Engineer: The target is a hemerythrin-like domain-containing protein from Rubrobacter: MKRHPALREFSDDHHRGLVHALRLRRAAAGEGGELGEVARAFERFFREETEEHFEKEERVLLPVAEAAGVSPQEPDIRRMLGEHVEIRRLVRRLEEEAAAGNVRPETLREAGRLLEDHIRLEERRVFPMLERSLSEETLAELRRRIAAFSVDQGGGSNP

The starting design is a 65-residue minibinder: MTRDERIAIFLLGFMAEVKRDLAAAQEALRRSGDGAERARLRQEIADYRELLEDLEPHYENHLPD

Modelled complex:
């Protein structure tokens, strides 16, 4: 079953996140690329794509859902937002470690696991809940607002 | 080539990479007698299987209807 078009842009961001999550974990295990190179690639991906992805979810997706009756106190939504905070924190820690010339495998492993779990939470729990809970009219409104947000923010390209 | 086609080809290649690593981990488990190594390999195999389950819908999203 394909993702509803209104959520497709969020879902299309996720496969690149899954690639980075695996690269982070492999590098942490000594089975991938050099630690600094993998960290820098992930930091760039976060800065160029993930930060806007989180902003669209926080500033468009969830407020539209709330206005349509989906409580921001739903356990999966609370977890989703908490994970946004934690991922931002891990990226800051990676930036500090990279600036010090000492990227730690533990930080890469934690970031990779959290990113993978976060994407899984959204794809398997949050997005299906929204697809079941939101009317087609609300989903069409969401799609329009996401398009407007991307134009205003200079949205990233999805290769 | 369209954007969807490029992404689908990329995902097919990435999934093939994960499948090769899964097969290698399964072979390593079959040959391993060390309990700690076996536990690590079982977790690795589970992780690869879960990742393939995550990737499949993304691949399907970029295929023609």

Where do they meet?

Analyst: Two binder helices lie against a mostly helical face of the target. There, the target's L18, V19 and L22 form a nonpolar patch beside H14 and H15, bordered by arginines such as R16, R26, R120 and R124. All structures and outcomes here are computed, and none is confirmed by experiment. Each round is compared with the template, the best design so far.

Engineer: What does L to I at position 11 do?

Analyst: It gives a predicted gain and becomes the template. Both side chains reach from the first helix to the target's H15, while the binder's F14 gains contact with the target's L18. Isoleucine branches closer to the backbone, which may adjust the packing nearby.

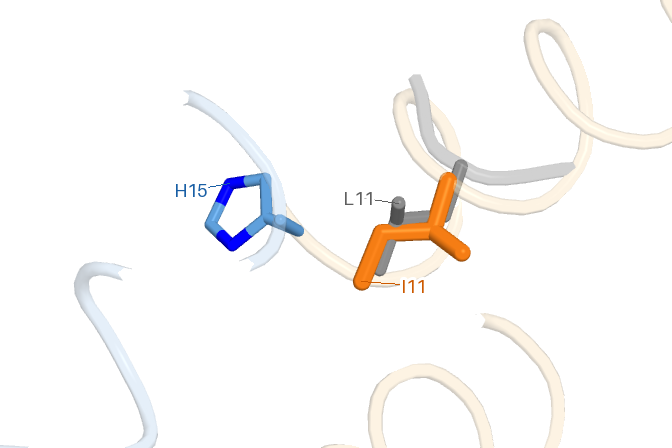
L to I at position 11 beside the target's H15, with the old side chain gray, the new one orange and target residues blue. In every panel, a dashed line is a polar contact in that particular model; the discussion ignores those that don't recur across predictions.

Engineer: And F to E at position 10, with H to V at position 62?

Analyst: The pair is predicted to bind better, and both swaps carry forward. In the first helix, F10 lies against the target's H15 and V19, whereas E10 forms a salt bridge with its R16. In the second, V62 gives up histidine's hydrogen bond to the target's D12. An acid beside arginine plausibly helps, but the binder also shifts, exchanging salt bridges elsewhere, and neither swap can be credited alone.

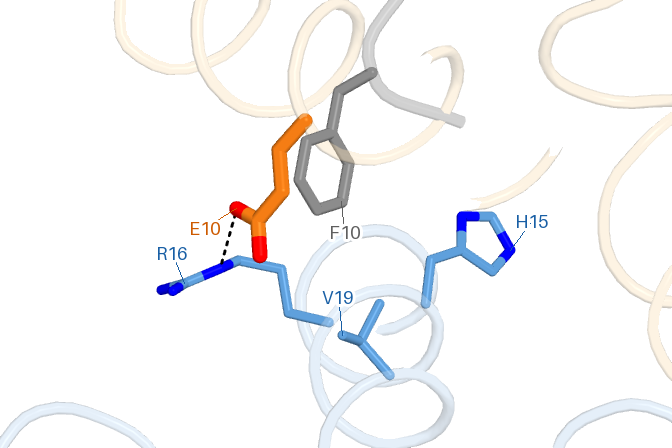
F to E at position 10, with the target's H15, R16 and V19.

Engineer: What about E to Q at position 50?

Analyst: Predicted affinity decreases, so the template stays. On the second helix, E50 forms salt bridges with the target's R120 and R124, while neutral glutamine only hydrogen-bonds to R124. The binder's R3 also loses its bridge to the target's E49. Either change could contribute, so this does not establish that position 50 needs an acid.

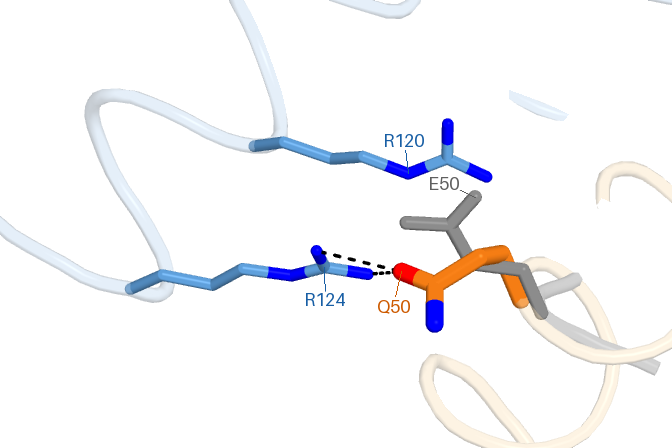
E to Q at position 50, with the target's R120 and R124.

Engineer: How does F to Y at position 14 fare?

Analyst: It brings a large predicted loss and is dropped. F14, on the first helix, rests against the target's V19 and L22. Tyrosine keeps V19 but trades L22 for R23. Its added hydroxyl may suit the nonpolar patch poorly and displace the ring.

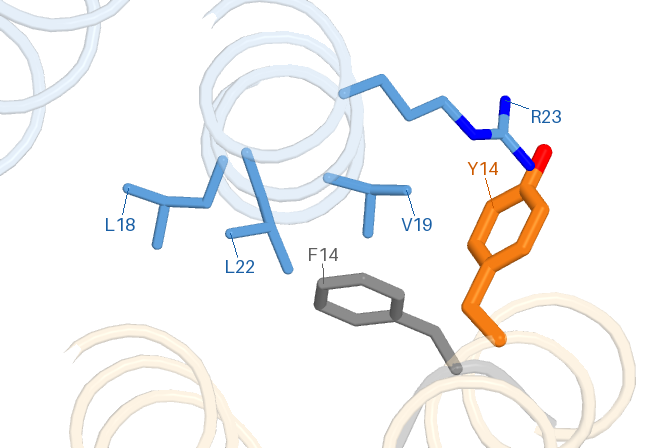
F to Y at position 14, with the target's L18, V19, L22 and R23.

Engineer: What happens with H to L at position 58?

Analyst: Predicted affinity increases, making this the template. In the second helix, histidine contacts the target's H15, while leucine fits against its H14, H15 and E123. The binder shifts too, and its R3 now pairs with the target's D12 instead of D13 and E49. A compact nonpolar side chain probably fits well against the histidine rings and the carbon stem of the glutamate.

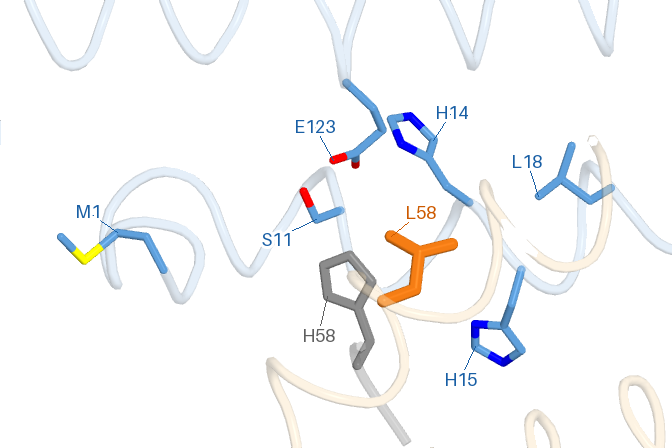
H to L at position 58, with the target's M1, S11, H14, H15, L18 and E123.

Engineer: And D to E at position 4, together with G to R at position 13?

Analyst: Predicted binding is about the same, and neither first-helix swap is kept. D4 has a salt bridge to the target's R8 but also sits near its negative D12. E4 loses both the attraction and the repulsion, which may cancel. Position 13 makes no lasting contact with the target either way.

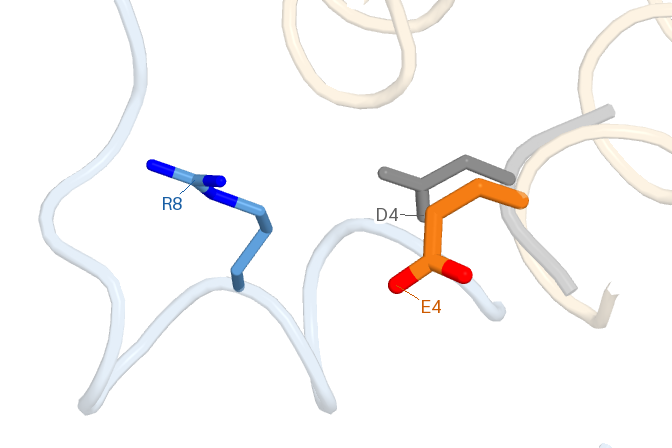
D to E at position 4, with the target's R8.

Engineer: What comes of F to V at position 14?

Analyst: A predicted loss, so phenylalanine stays. In this template it spans the target's L18, V19 and L22, but valine reaches only V19. The binder's E17 also loses its salt bridge to the target's R23. Although the binder's Y48 and L51 pick up contact with L22, that apparently cannot replace the ring.

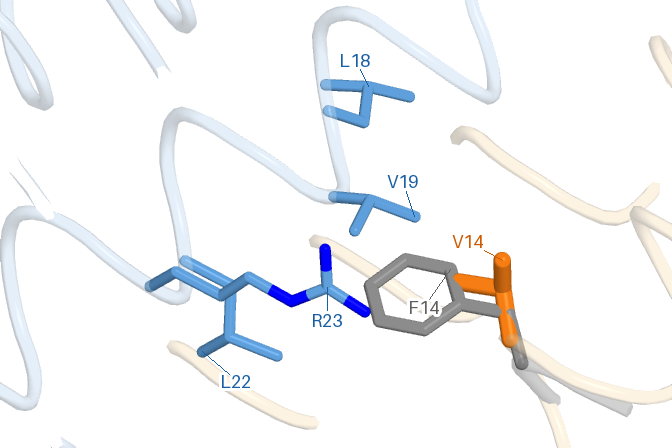
F to V at position 14, with the target's L18, V19, L22 and R23.

Engineer: How about L to W at position 51, with V to L at position 62?

Analyst: That design is predicted to bind worse and is set aside. On the second helix, L51 touches the target's L18, and tryptophan adds A21, L22, R25 and E116. Position 62 only grazes the target's R8 and D12 with either residue. The binder's I7 loses contact with the target's H15, so extra bulk may disturb the fit, though the swaps cannot be separated.

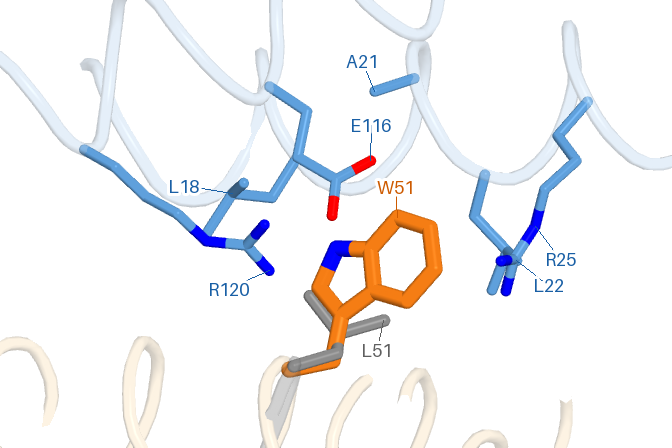
L to W at position 51, with the target's L18, A21, L22, R25, E116 and R120.

Engineer: What does Y to F at position 48 do?

Analyst: Predicted affinity is essentially unchanged, and the template keeps tyrosine. Either ring on the second helix just brushes the target's L22 and R26, so the hydroxyl seems to contribute little.

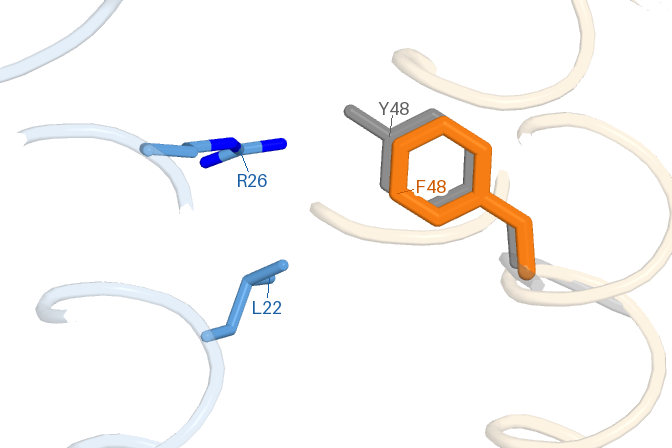
Y to F at position 48, with the target's L22 and R26.

Engineer: And L to K at position 58?

Analyst: Predicted affinity decreases sharply, and leucine stays. Leucine nestles against the target's H14, H15 and E123, but the lysine variant cannot be placed reliably, so its contacts are unknown. Burying a charge here may be costly, even with a glutamate nearby.

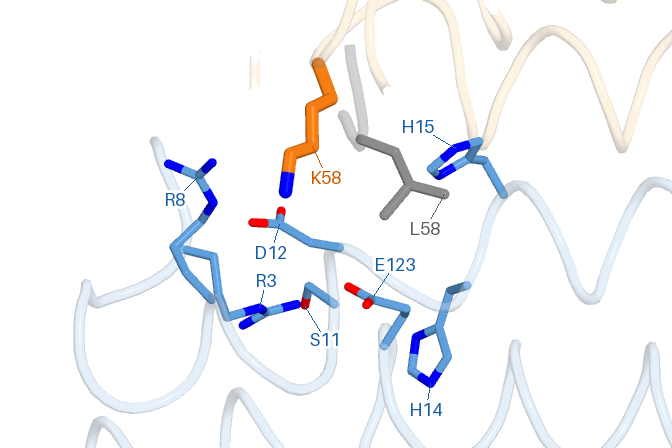
L to K at position 58, overlaid on the template's pose, with the target's R3, R8, S11, D12, H14, H15 and E123.

Engineer: What about D to W at position 65?

Analyst: It is predicted to bind about as well and is not adopted. In the binder's tail, D65 forms a salt bridge with the target's K2, while tryptophan holds K2 through a backbone hydrogen bond. The binder's E17 also loses its bridge to the target's R26. The charge at position 65 appears dispensable.

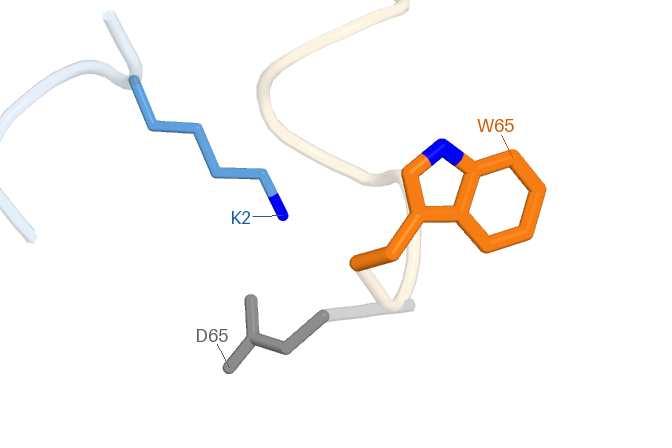
D to W at position 65, with the target's K2.

Engineer: How do F to N at position 14 and Y to W at position 48 fare together?

Analyst: The predicted loss is large, and both are discarded. Small, polar N14 keeps the target's V19 but loses L18 and L22, while W48 makes fuller contact than tyrosine with the target's L22 and R26. Salt bridges vanish between the binder's E17 and the target's R23 and R26, and between the binder's D21 and R26. Losing F14 is a plausible cause given the earlier rounds, but tryptophan may also disturb R26.

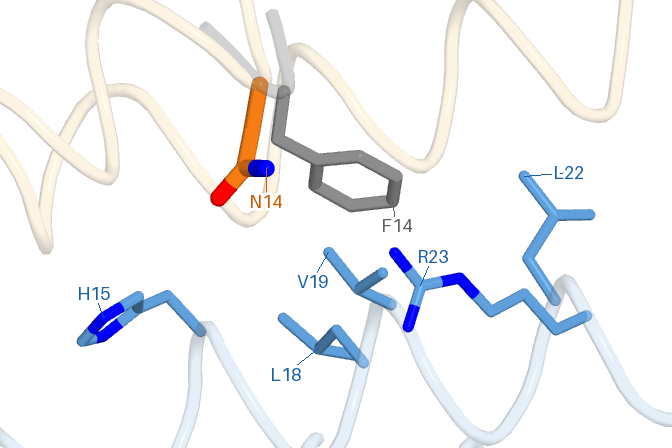
F to N at position 14, with the target's H15, L18, V19, L22 and R23.

Engineer: What happens with R to A at position 6?

Analyst: Predicted binding holds level, and the template is unchanged. R6, early in the first helix, leans on the target's terminal P159, while alanine has no stable partner. That peripheral contact seems to matter little.

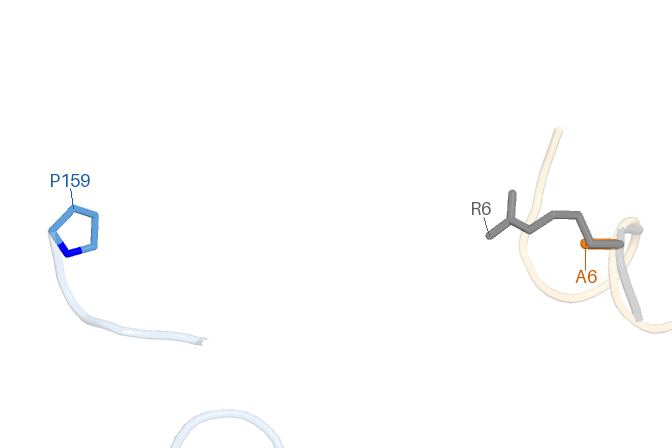
R to A at position 6, with the target's P159.

Engineer: And E to R at position 50?

Analyst: There is no clear predicted gain or loss, so E50 remains. Its salt bridges to the target's R120 and R124 give way to a positive charge near R120, while the binder's L51 gains contact with the target's L22. The contacts don't explain why charge reversal is tolerated when glutamine, on an earlier template, is not.

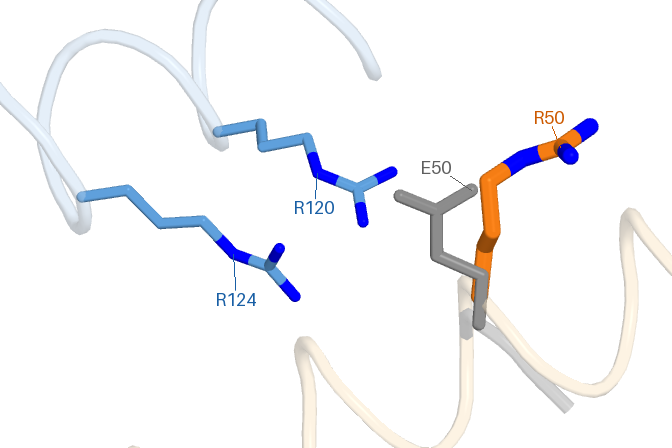
E to R at position 50, with the target's R120 and R124.

Engineer: What does F to L at position 14 do?

Analyst: It is predicted to bind worse and is not kept. Like valine, leucine holds the target's V19 but loses L18 and L22, and the binder's E17 parts from the target's R23. Being nonpolar seems insufficient without the reach and flat face of phenylalanine.

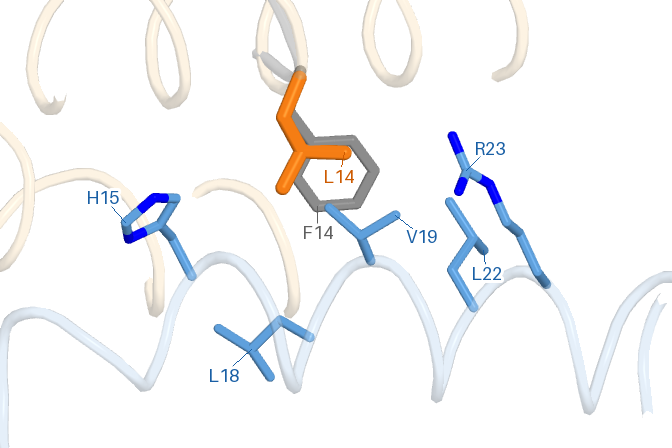
F to L at position 14, with the target's H15, L18, V19, L22 and R23.

Engineer: How about E to D at position 17, with L to Y at position 58?

Analyst: Together they give a large predicted loss, and the template stands. On the first helix, the shorter D17 loses glutamate's salt bridges to the target's R23 and R26. Y58 keeps leucine's partners and adds the target's S11 and L18, while the binder's N61 no longer rests against the target's R3. Shorter reach at 17, crowding at 58, or both could be responsible.

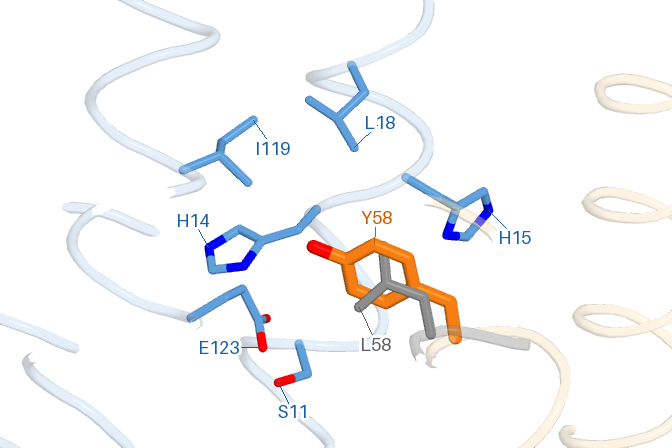
L to Y at position 58, with the target's S11, H14, H15, L18, I119 and E123.

Engineer: And D to H at position 4, with L to R at position 55?

Analyst: This pair is predicted to bind far worse, and neither is kept. In the template, D4 pairs with the target's R8, and L55 on the second helix lightly touches the target's H15 and L18. The variant has no dependable placement to compare. Arginine may bring charge too near the nonpolar patch, but this round does not isolate it.

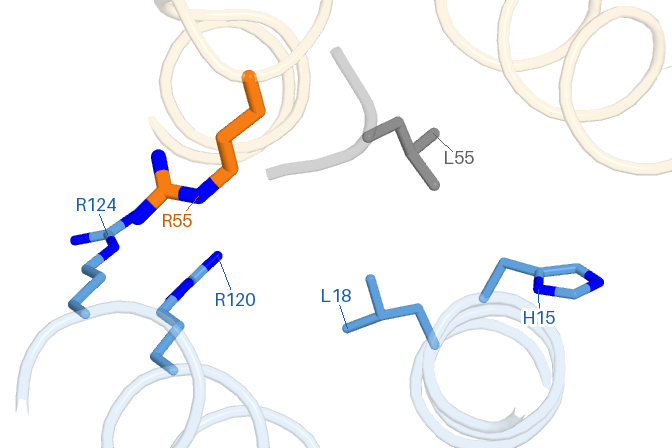
L to R at position 55, overlaid on the template's pose, with the target's H15, L18, R120 and R124.

Engineer: Which design is best overall?

Analyst: The one carrying F to E at position 10, L to I at position 11, H to L at position 58 and H to V at position 62. It is predicted to bind far better than the start, with a confidently modelled interface. Its sequence is: MTRDERIAIEILGFMAEVKRDLAAAQEALRRSGDGAERARLRQEIADYRELLEDLEPLYENVLPD

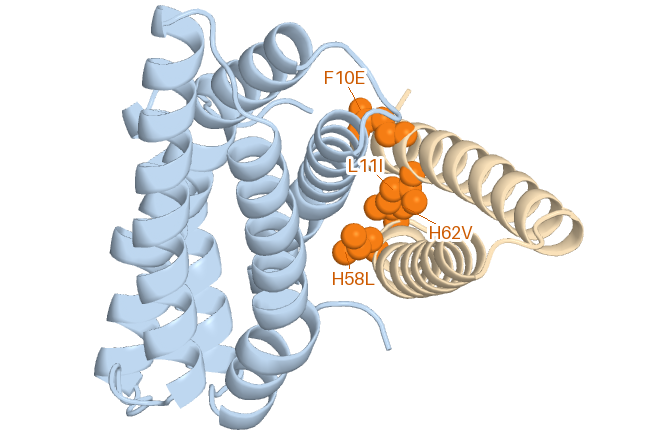
The whole final complex, with the target pale blue, the binder pale orange and the side chains that differ from the start as orange spheres.

Engineer: So what does this target want from a binder?

Analyst: The predictions favor a closely fitted nonpolar center: phenylalanine at 14 across the target's L18, V19 and L22, leucine at 58 against its H14, H15 and E123, and isoleucine at 11 beside its H15. Around that center, binder acids meet target arginines: E10 with R16, E17 with R23 and R26, D21 with R26, and E50 and D54 with R120 and R124. Their individual value is less certain, since position 50 also accepts arginine. Positions 6, 48 and 65 tolerate the single swaps tried.

The predictions disfavor a smaller side chain or an added hydroxyl at 14, and lysine at 58. Paired swaps also suggest caution with tryptophan at 51, arginine at 55, tyrosine at 58 and a shorter acid at 17. On this surface, they favor a side chain that fits over one that simply touches more of the target.